# Fitting a helical minibinder to single-stranded DNA-binding protein

How can a small helical protein cover an exposed hydrophobic patch while accommodating the charged and polar groups around it? That is the problem at this site on single-stranded DNA-binding protein, where phenylalanine, valine and alanine lie among arginines, lysines, glutamates and glutamines. Every structure and binding effect here is computed, and none is measured.

Target sequence: MNQVTLVGRLVREIQLQEVGESKSVVNNTIAVQRIFKTEQQQQADFIPLVAWGKVAKLLDLYCEKGDLIGINGKMQSRSYINSENITIFVVEMRVEEIQFLQNKRTEETIAIVEP

Starting binder: SMIDELIRLAKRIAASKDRKEKRRLAREMYSLYQRFYGTASGKEIDRFNEEMDKVENGEKVFDFVMEVGNQ

Backbone model:
């Protein structure tokens, strides 16, 4: 079983990229606050995320850097070789579902249409 | 404030020509980012992002800091 649910804020600019024929991808990072921490060590964890296709398009359409979201998906690993010829291992969340909890675009749209 | 210190670190990283110094500053800034995001409200994060947008090459600095911190 591999299922993760996170609530946090997007840390980087949203950039929708096209890969091959009609595949969309977004890579970003979610900042997740630690709930049970000492007063002097209050920190966030920065969790890499990837979204494909429809989910990637939803991020691009509705989200901005700093927005609060809820995400559900699976953790997965990958590796790459950096410019120093060192293998880098990455564990990232593949996002399957999104909830928009506090986002500027939706809030601005609602305010405009409510007389 | 943490925003002021984050911005000072970002400017120093952008201005540095020494790769060892840039990496040291980036690790320091990454640690401060974790503390900032651990306590900050949405408004404080928005204010940080607005100030960071004013930093020359700030997006590249931010990407570098996140890359160094993830190693």
């Amino acid at each position: 079983m591999n299922q993760v649910t996170l609530v946090g804020r997007l840390v980087r600019e949203i950039q929708l990229q096209e890969v091959g024929e009609s595949k969309s991808v977004v890579n970003n990072t979610i900042a997740v606050q630690r709930i049970f921490k000492t007063e002097q060590q209050q920190q966030a964890d920065f969790i890499p995320l990837v979204a494909w296709g429809k989910v990637a398009k939803l991020l691009d359409l509705y989200c901005e850097k700093g927005d609060l979201i809820g995400i559900n998906g699976k953790m997965q690993s990958r590796s790459y070789i950096n410019s120093e010829n060192i293998t880098i291992f990455v564990v990232e969340m593949r996002v399957e579902e999104i909830q928009f909890l506090q986002n500027k675009r939706t809030e601005e749209t609602i305010a405009i249409v409510e007389p | 404030s943490m925003i002021d210190e984050l911005i000072r670190l970002a400017k120093r990283i952008a201005a540095s020509k020494d790769r060892k110094e840039k990496r040291r500053l980036a690790r320091e800034m990454y640690s401060l980012y974790q503390r900032f995001y651990g306590t900050a409200s949405g408004k404080e994060i928005d204010r940080f992002n607005e100030e960071m947008d004013k930093v020359e090459n700030g997006e590249k600095v931010f990407d570098f800091v996140m890359e160094v911190g993830n190693q």

Each trial makes one replacement in the reference, the best binder so far.

## Helices 3 and 4 beside the target's loops

Q: Binder Asp63, in helix 4, forms a salt bridge with target Arg12. If we introduce Asp63Pro, should we expect improvement?

A: No, expect a steep decline. The variant has no reliable modelled pose. Proline removes the charge and probably also distorts the helix.

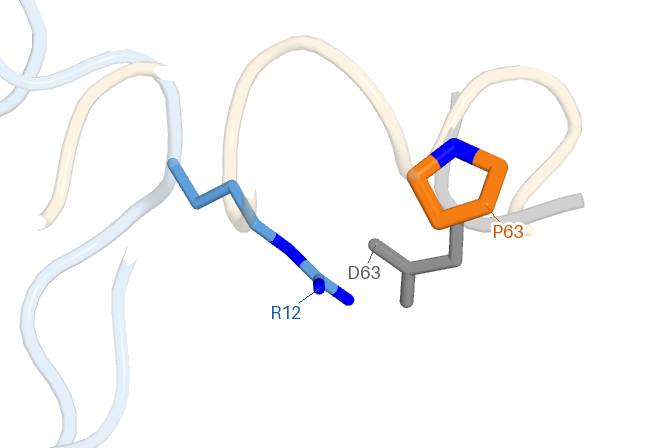
Asp63Pro overlaid on the reference pose, with the old side chain gray, the new one orange and target Arg12 blue. In every panel, a dashed line is a polar contact in that particular model; the text counts only contacts that most of the models share.

Q: Binder Asn49, in helix 3, rests against target Lys65. Will the target be bound less tightly after Asn49Tyr?

A: Yes, less tightly, by prediction. Tyrosine keeps that contact and hydrogen-bonds to the backbone of target Val11. However, binder Glu59 now approaches target Glu13, so accommodating the ring may bring repulsion elsewhere.

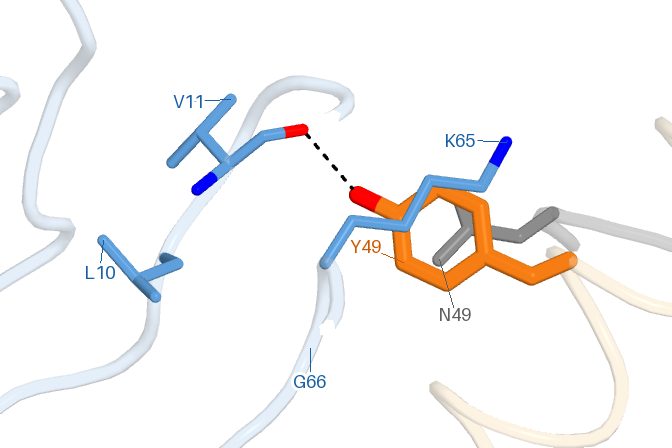
Asn49Tyr with target Leu10, Val11, Lys65 and Gly66.

Q: Binder Glu59, in helix 4, grazes target Glu13 and Gln15. With Glu59Asn, would the binder hold on more firmly?

A: Yes, a firmer hold is predicted, and this becomes the reference. Asn59 has no lasting partner, though binder Tyr33 now reaches target Val11. The contacts leave the cause unclear.

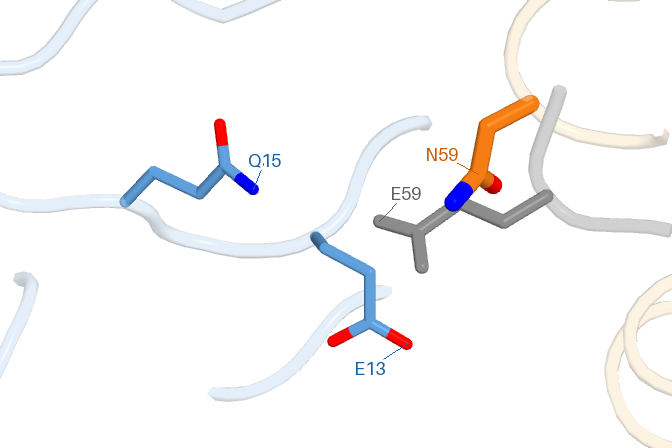
Glu59Asn with target Glu13 and Gln15.

Q: Binder Phe62, in helix 4, lies against target Val11 and Arg12. Any binding penalty from Phe62Met?

A: None; it's a predicted bonus, and the replacement is carried forward. Met62 makes no persistent contact, but binder Tyr33 hydrogen-bonds to the backbone of target Val11, binder Ala40 bonds to target Gln33, and binder Asn59 meets target Glu13. Removing the rigid ring may let other residues settle closer.

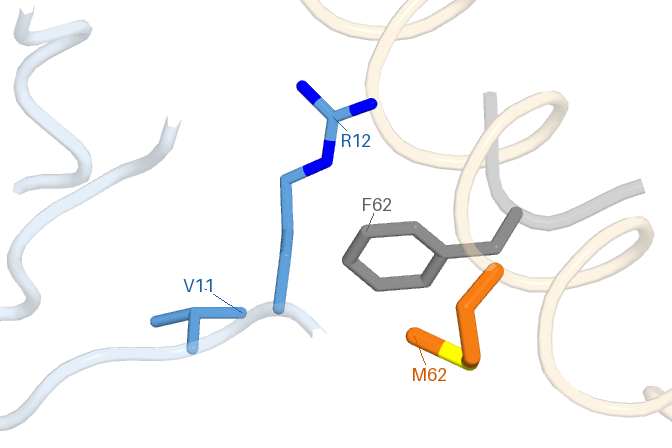
Phe62Met with target Val11 and Arg12.

## Helix 2 and the turn into helix 3

Q: Binder Arg19, in helix 2, touches target Glu84 and pairs with its charge. Is binding worse or better with Arg19Lys?

A: Neither; predicted binding is about unchanged, and the reference stays. Lysine keeps the charge but finds no stable partner, suggesting that this salt bridge contributes little.

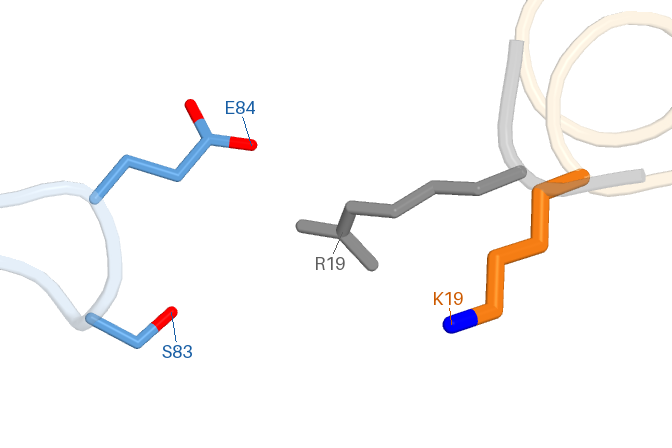
Arg19Lys with target Ser83 and Glu84.

Q: Binder Gly38, late in helix 2, brushes target Gln33, Lys37, Gln43 and Ala44. Should we expect Gly38Ala to improve the binder?

A: No, expect no meaningful change. Alanine contacts target Gln42 and Gln43, and its backbone bonds to target Gln33. Binder Ala40 loses its own bond to that glutamine, so gains and losses may cancel.

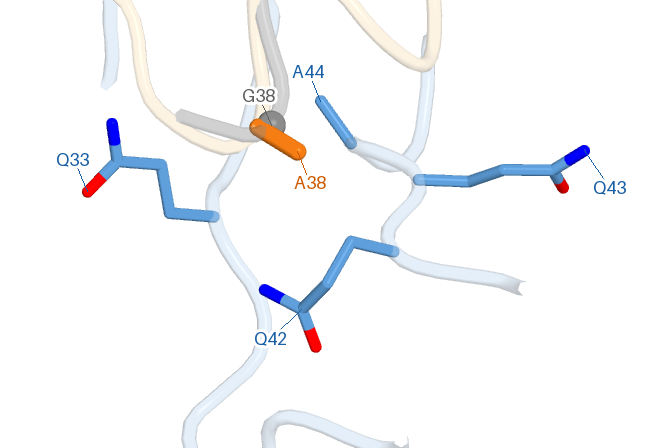
Gly38Ala with target Gln33, Gln42, Gln43 and Ala44.

Q: Binder Arg35, in helix 2, only skims target Gln42 and Gln43. Will the target be bound less tightly after Arg35Asn?

A: No, about equally tightly in the prediction. Asparagine hydrogen-bonds to target Gln43, while binder Tyr33 loses its bond to target Val11, perhaps an even exchange.

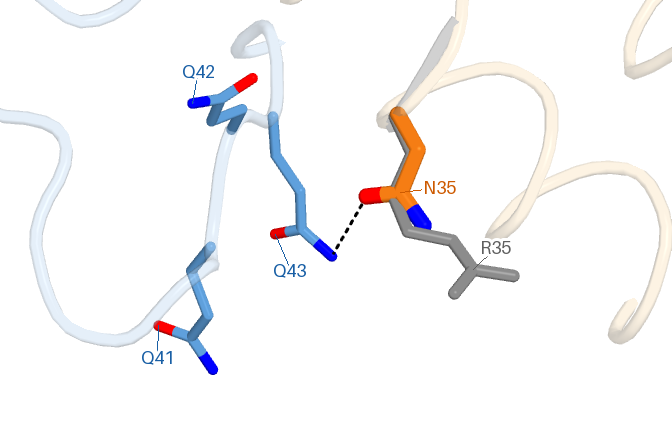
Arg35Asn with target Gln41, Gln42 and Gln43.

Q: Binder Ile45, in helix 3, lightly touches target Arg9 and Gly66. Would Ile45Ser give a firmer hold?

A: No, a looser one is predicted. Serine grazes only target Gly66, and the three contacts that arrived with Met62 disappear, although others form. Isoleucine's hydrophobic bulk may help keep the binder's helices in position.

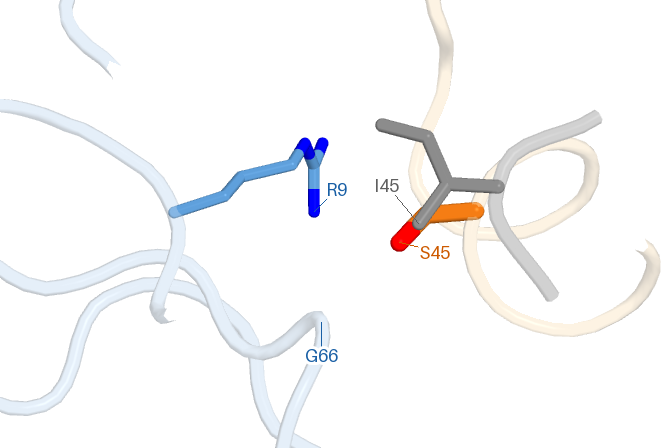
Ile45Ser with target Arg9 and Gly66.

Q: Binder Ala40, in the connecting loop, bonds through its backbone to target Gln33. Any penalty from Ala40Gly?

A: None is predicted, and no bonus either. The bond fades to a glancing touch, and binder Asn59 leaves target Glu13. Neither contact seems essential.

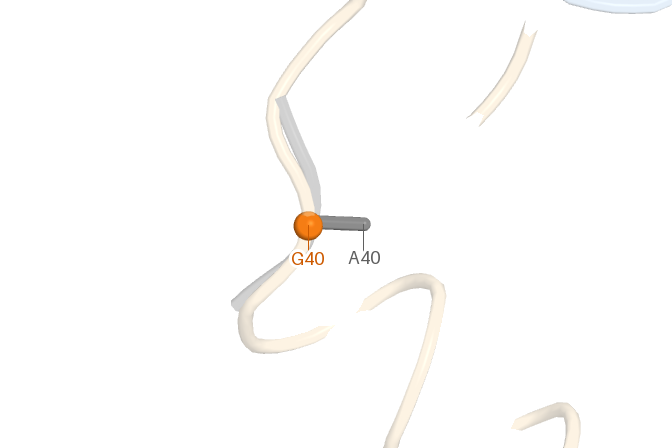
Ala40Gly, with no target residue near enough to draw.

## The hydrophobic patch and its polar surroundings

Q: Binder Tyr30, in helix 2, sits against target Phe46. Is binding worse or better with Tyr30Phe?

A: Worse, by prediction. The ring still meets Phe46, while binder Arg19 loses its salt bridge to target Glu84. That loss was tolerated with Arg19Lys, so the contacts do not explain the hydroxyl's apparent value.

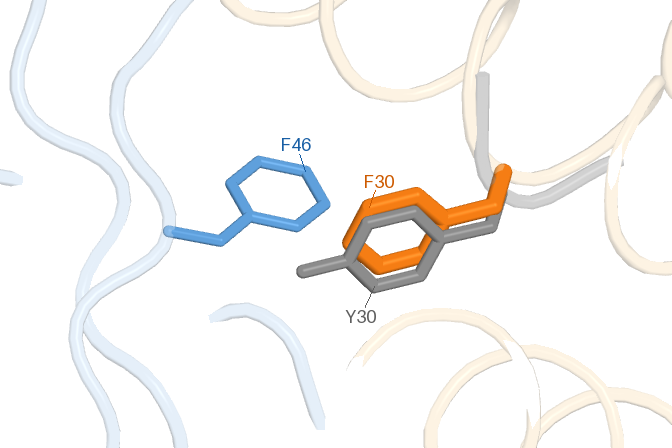
Tyr30Phe with target Phe46.

Q: Binder Tyr33, in helix 2, contacts target Val11 and Phe46 and hydrogen-bonds to that valine's backbone. If we introduce Tyr33Leu, should we expect improvement?

A: Yes, a large improvement is expected, and this becomes the reference. Leucine keeps only the Phe46 contact, but binder Asn59 gains hydrogen bonds to target Glu13 and Lys65, and binder Asp63 settles against target Arg12. A smaller hydrophobic side chain may seat the binder better and avoid the cost of stripping water from a hydroxyl.

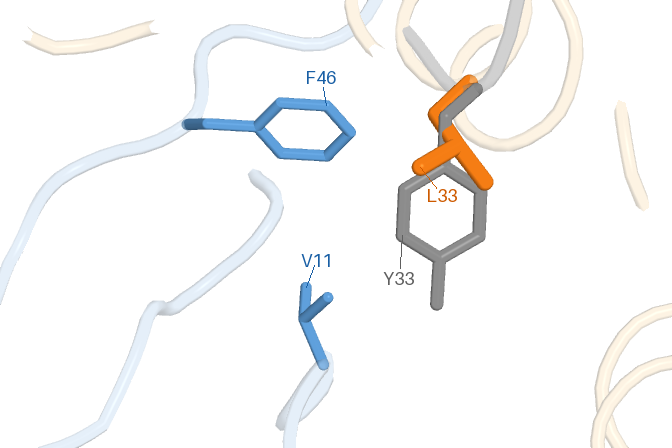
Tyr33Leu with target Val11 and Phe46.

Q: Binder Asn59 now leans on target Glu13 and bonds to both it and target Lys65. Will the target be bound less tightly after Asn59Ala?

A: No, predicted binding is about as tight. Alanine still touches Glu13 without either bond, and binder Asp53 approaches that same acid. The lost bonds may be worth little more than bonds to water.

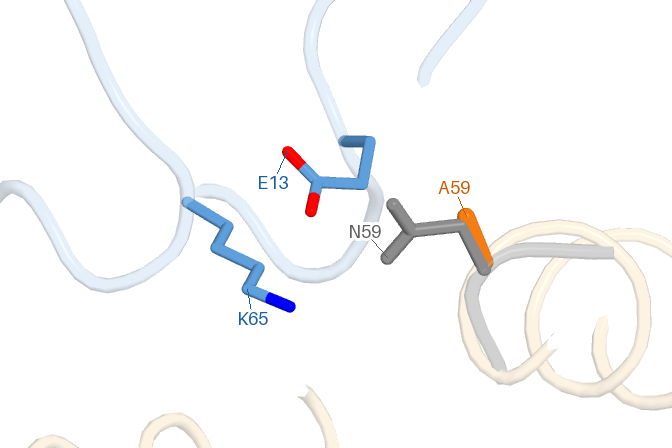
Asn59Ala with target Glu13 and Lys65.

Q: Binder Tyr37, in helix 2, covers target Val11, Ala31 and Phe46, and its backbone bonds to target Gln33. With Tyr37Gln, would the binder hold on more firmly?

A: No, far less firmly, by prediction, and no dependable pose emerges. Polar glutamine probably cannot substitute for a ring spanning the hydrophobic patch.

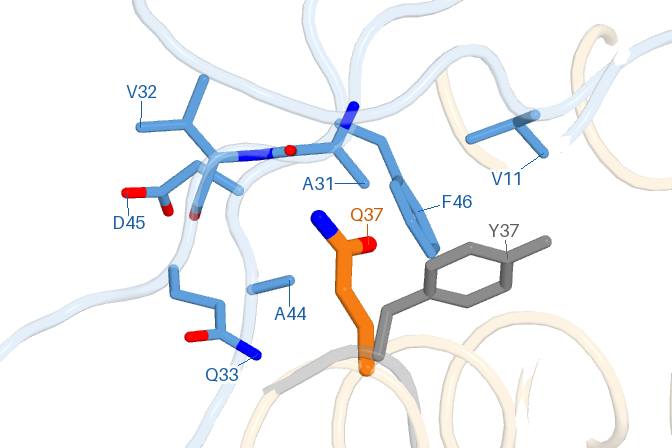
Tyr37Gln overlaid on the reference pose, with target residues including Val11, Ala31, Gln33 and Phe46.

Q: Return to binder Asn59, bonded to target Glu13 and Lys65. Any penalty from Asn59Asp?

A: Neither penalty nor bonus is predicted. Aspartate loses both bonds but still touches Glu13, which binder Asp53 again approaches. Since an acid is tolerated here, charge alone seems unlikely to explain the earlier gain from Glu59Asn.

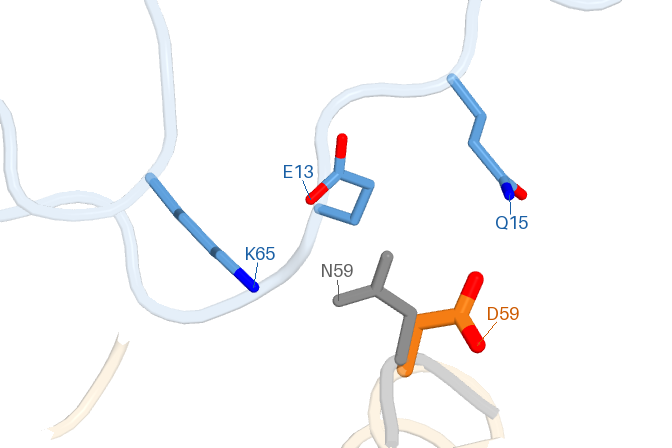
Asn59Asp with target Glu13, Gln15 and Lys65.

Q: Binder Arg23, in helix 2, has no regular partner on the target. Is binding worse or better with Arg23Glu?

A: Neither; the prediction hardly moves. Glutamate also stays unengaged, which probably explains why reversing the charge matters so little.

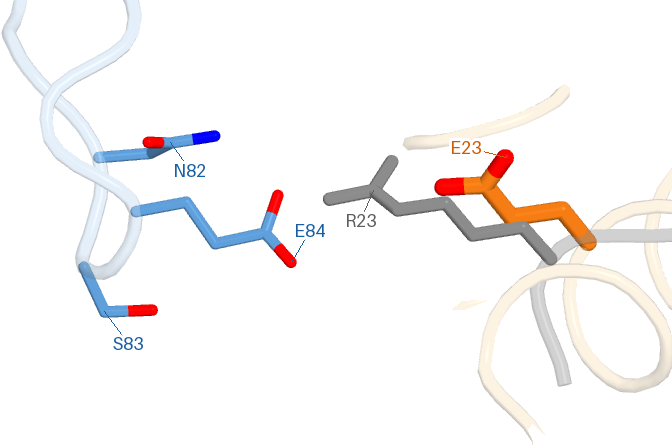
Arg23Glu with target Asn82, Ser83 and Glu84.

Q: Binder Asp63 lies against target Arg12 in a salt bridge. Should we expect improvement from Asp63Glu?

A: No, expect no meaningful change. Glutamate preserves both the packing and the bridge, although binder Asn59 loses its hydrogen bonds and binder Asp53 nears target Glu13. Either acid appears to serve.

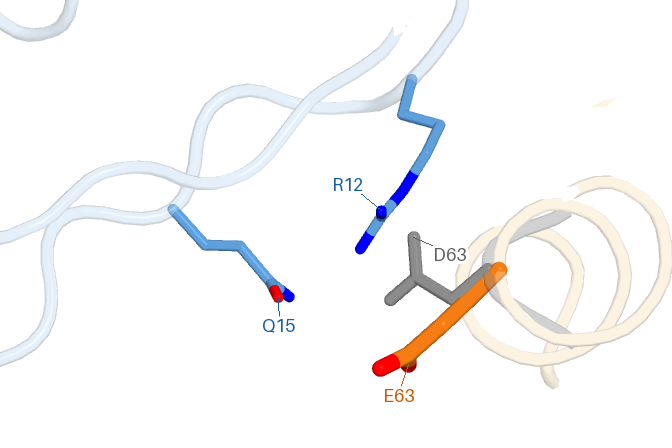
Asp63Glu with target Arg12 and Gln15.

## The whole interface

The best design in the series carries Glu59Asn, Phe62Met and Tyr33Leu. It is predicted to bind far better than the start, with a confidently modelled interface.

Final binder: SMIDELIRLAKRIAASKDRKEKRRLAREMYSLLQRFYGTASGKEIDRFNEEMDKVENGNKVMDFVMEVGNQ

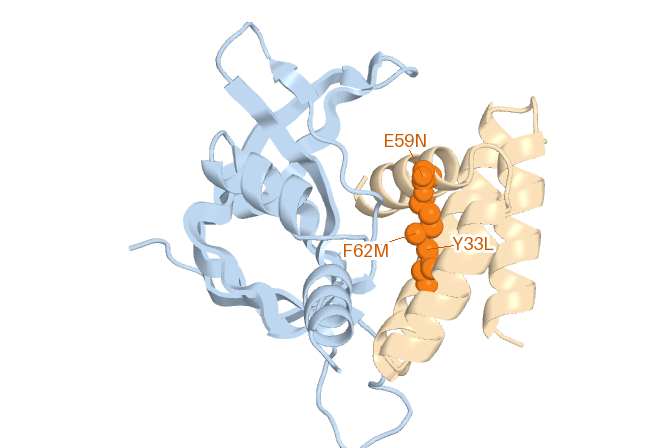
The final complex, with the target pale blue, the binder pale orange and side chains that differ from the start as orange spheres.

What does this target want? The predictions favor covering target Phe46 with binder Tyr30, Leu33, Gln34, Tyr37 and Met66. Within that cluster they prefer tyrosine to glutamine at 37, tyrosine to phenylalanine at 30, and compact leucine to tyrosine at 33. Away from steady contact, they favor isoleucine's bulk at binder position 45 and flexible methionine at 62.

Around the patch, they favor an acid at binder position 63 facing target Arg12, while position 59 accepts asparagine, alanine or aspartate. Binder Asp46 and Asp53 form modelled salt bridges with target Lys104 and Lys65, respectively, though no trial tests them. Binder positions 19, 23, 35, 38 and 40 tolerate the replacements tried.

The predictions argue most strongly against proline at binder position 63 and glutamine at 37, and also against tyrosine at 49 and serine at 45. Overall, they appear to favor a good fit over the hydrophobic patch more than extra hydrogen bonds around it.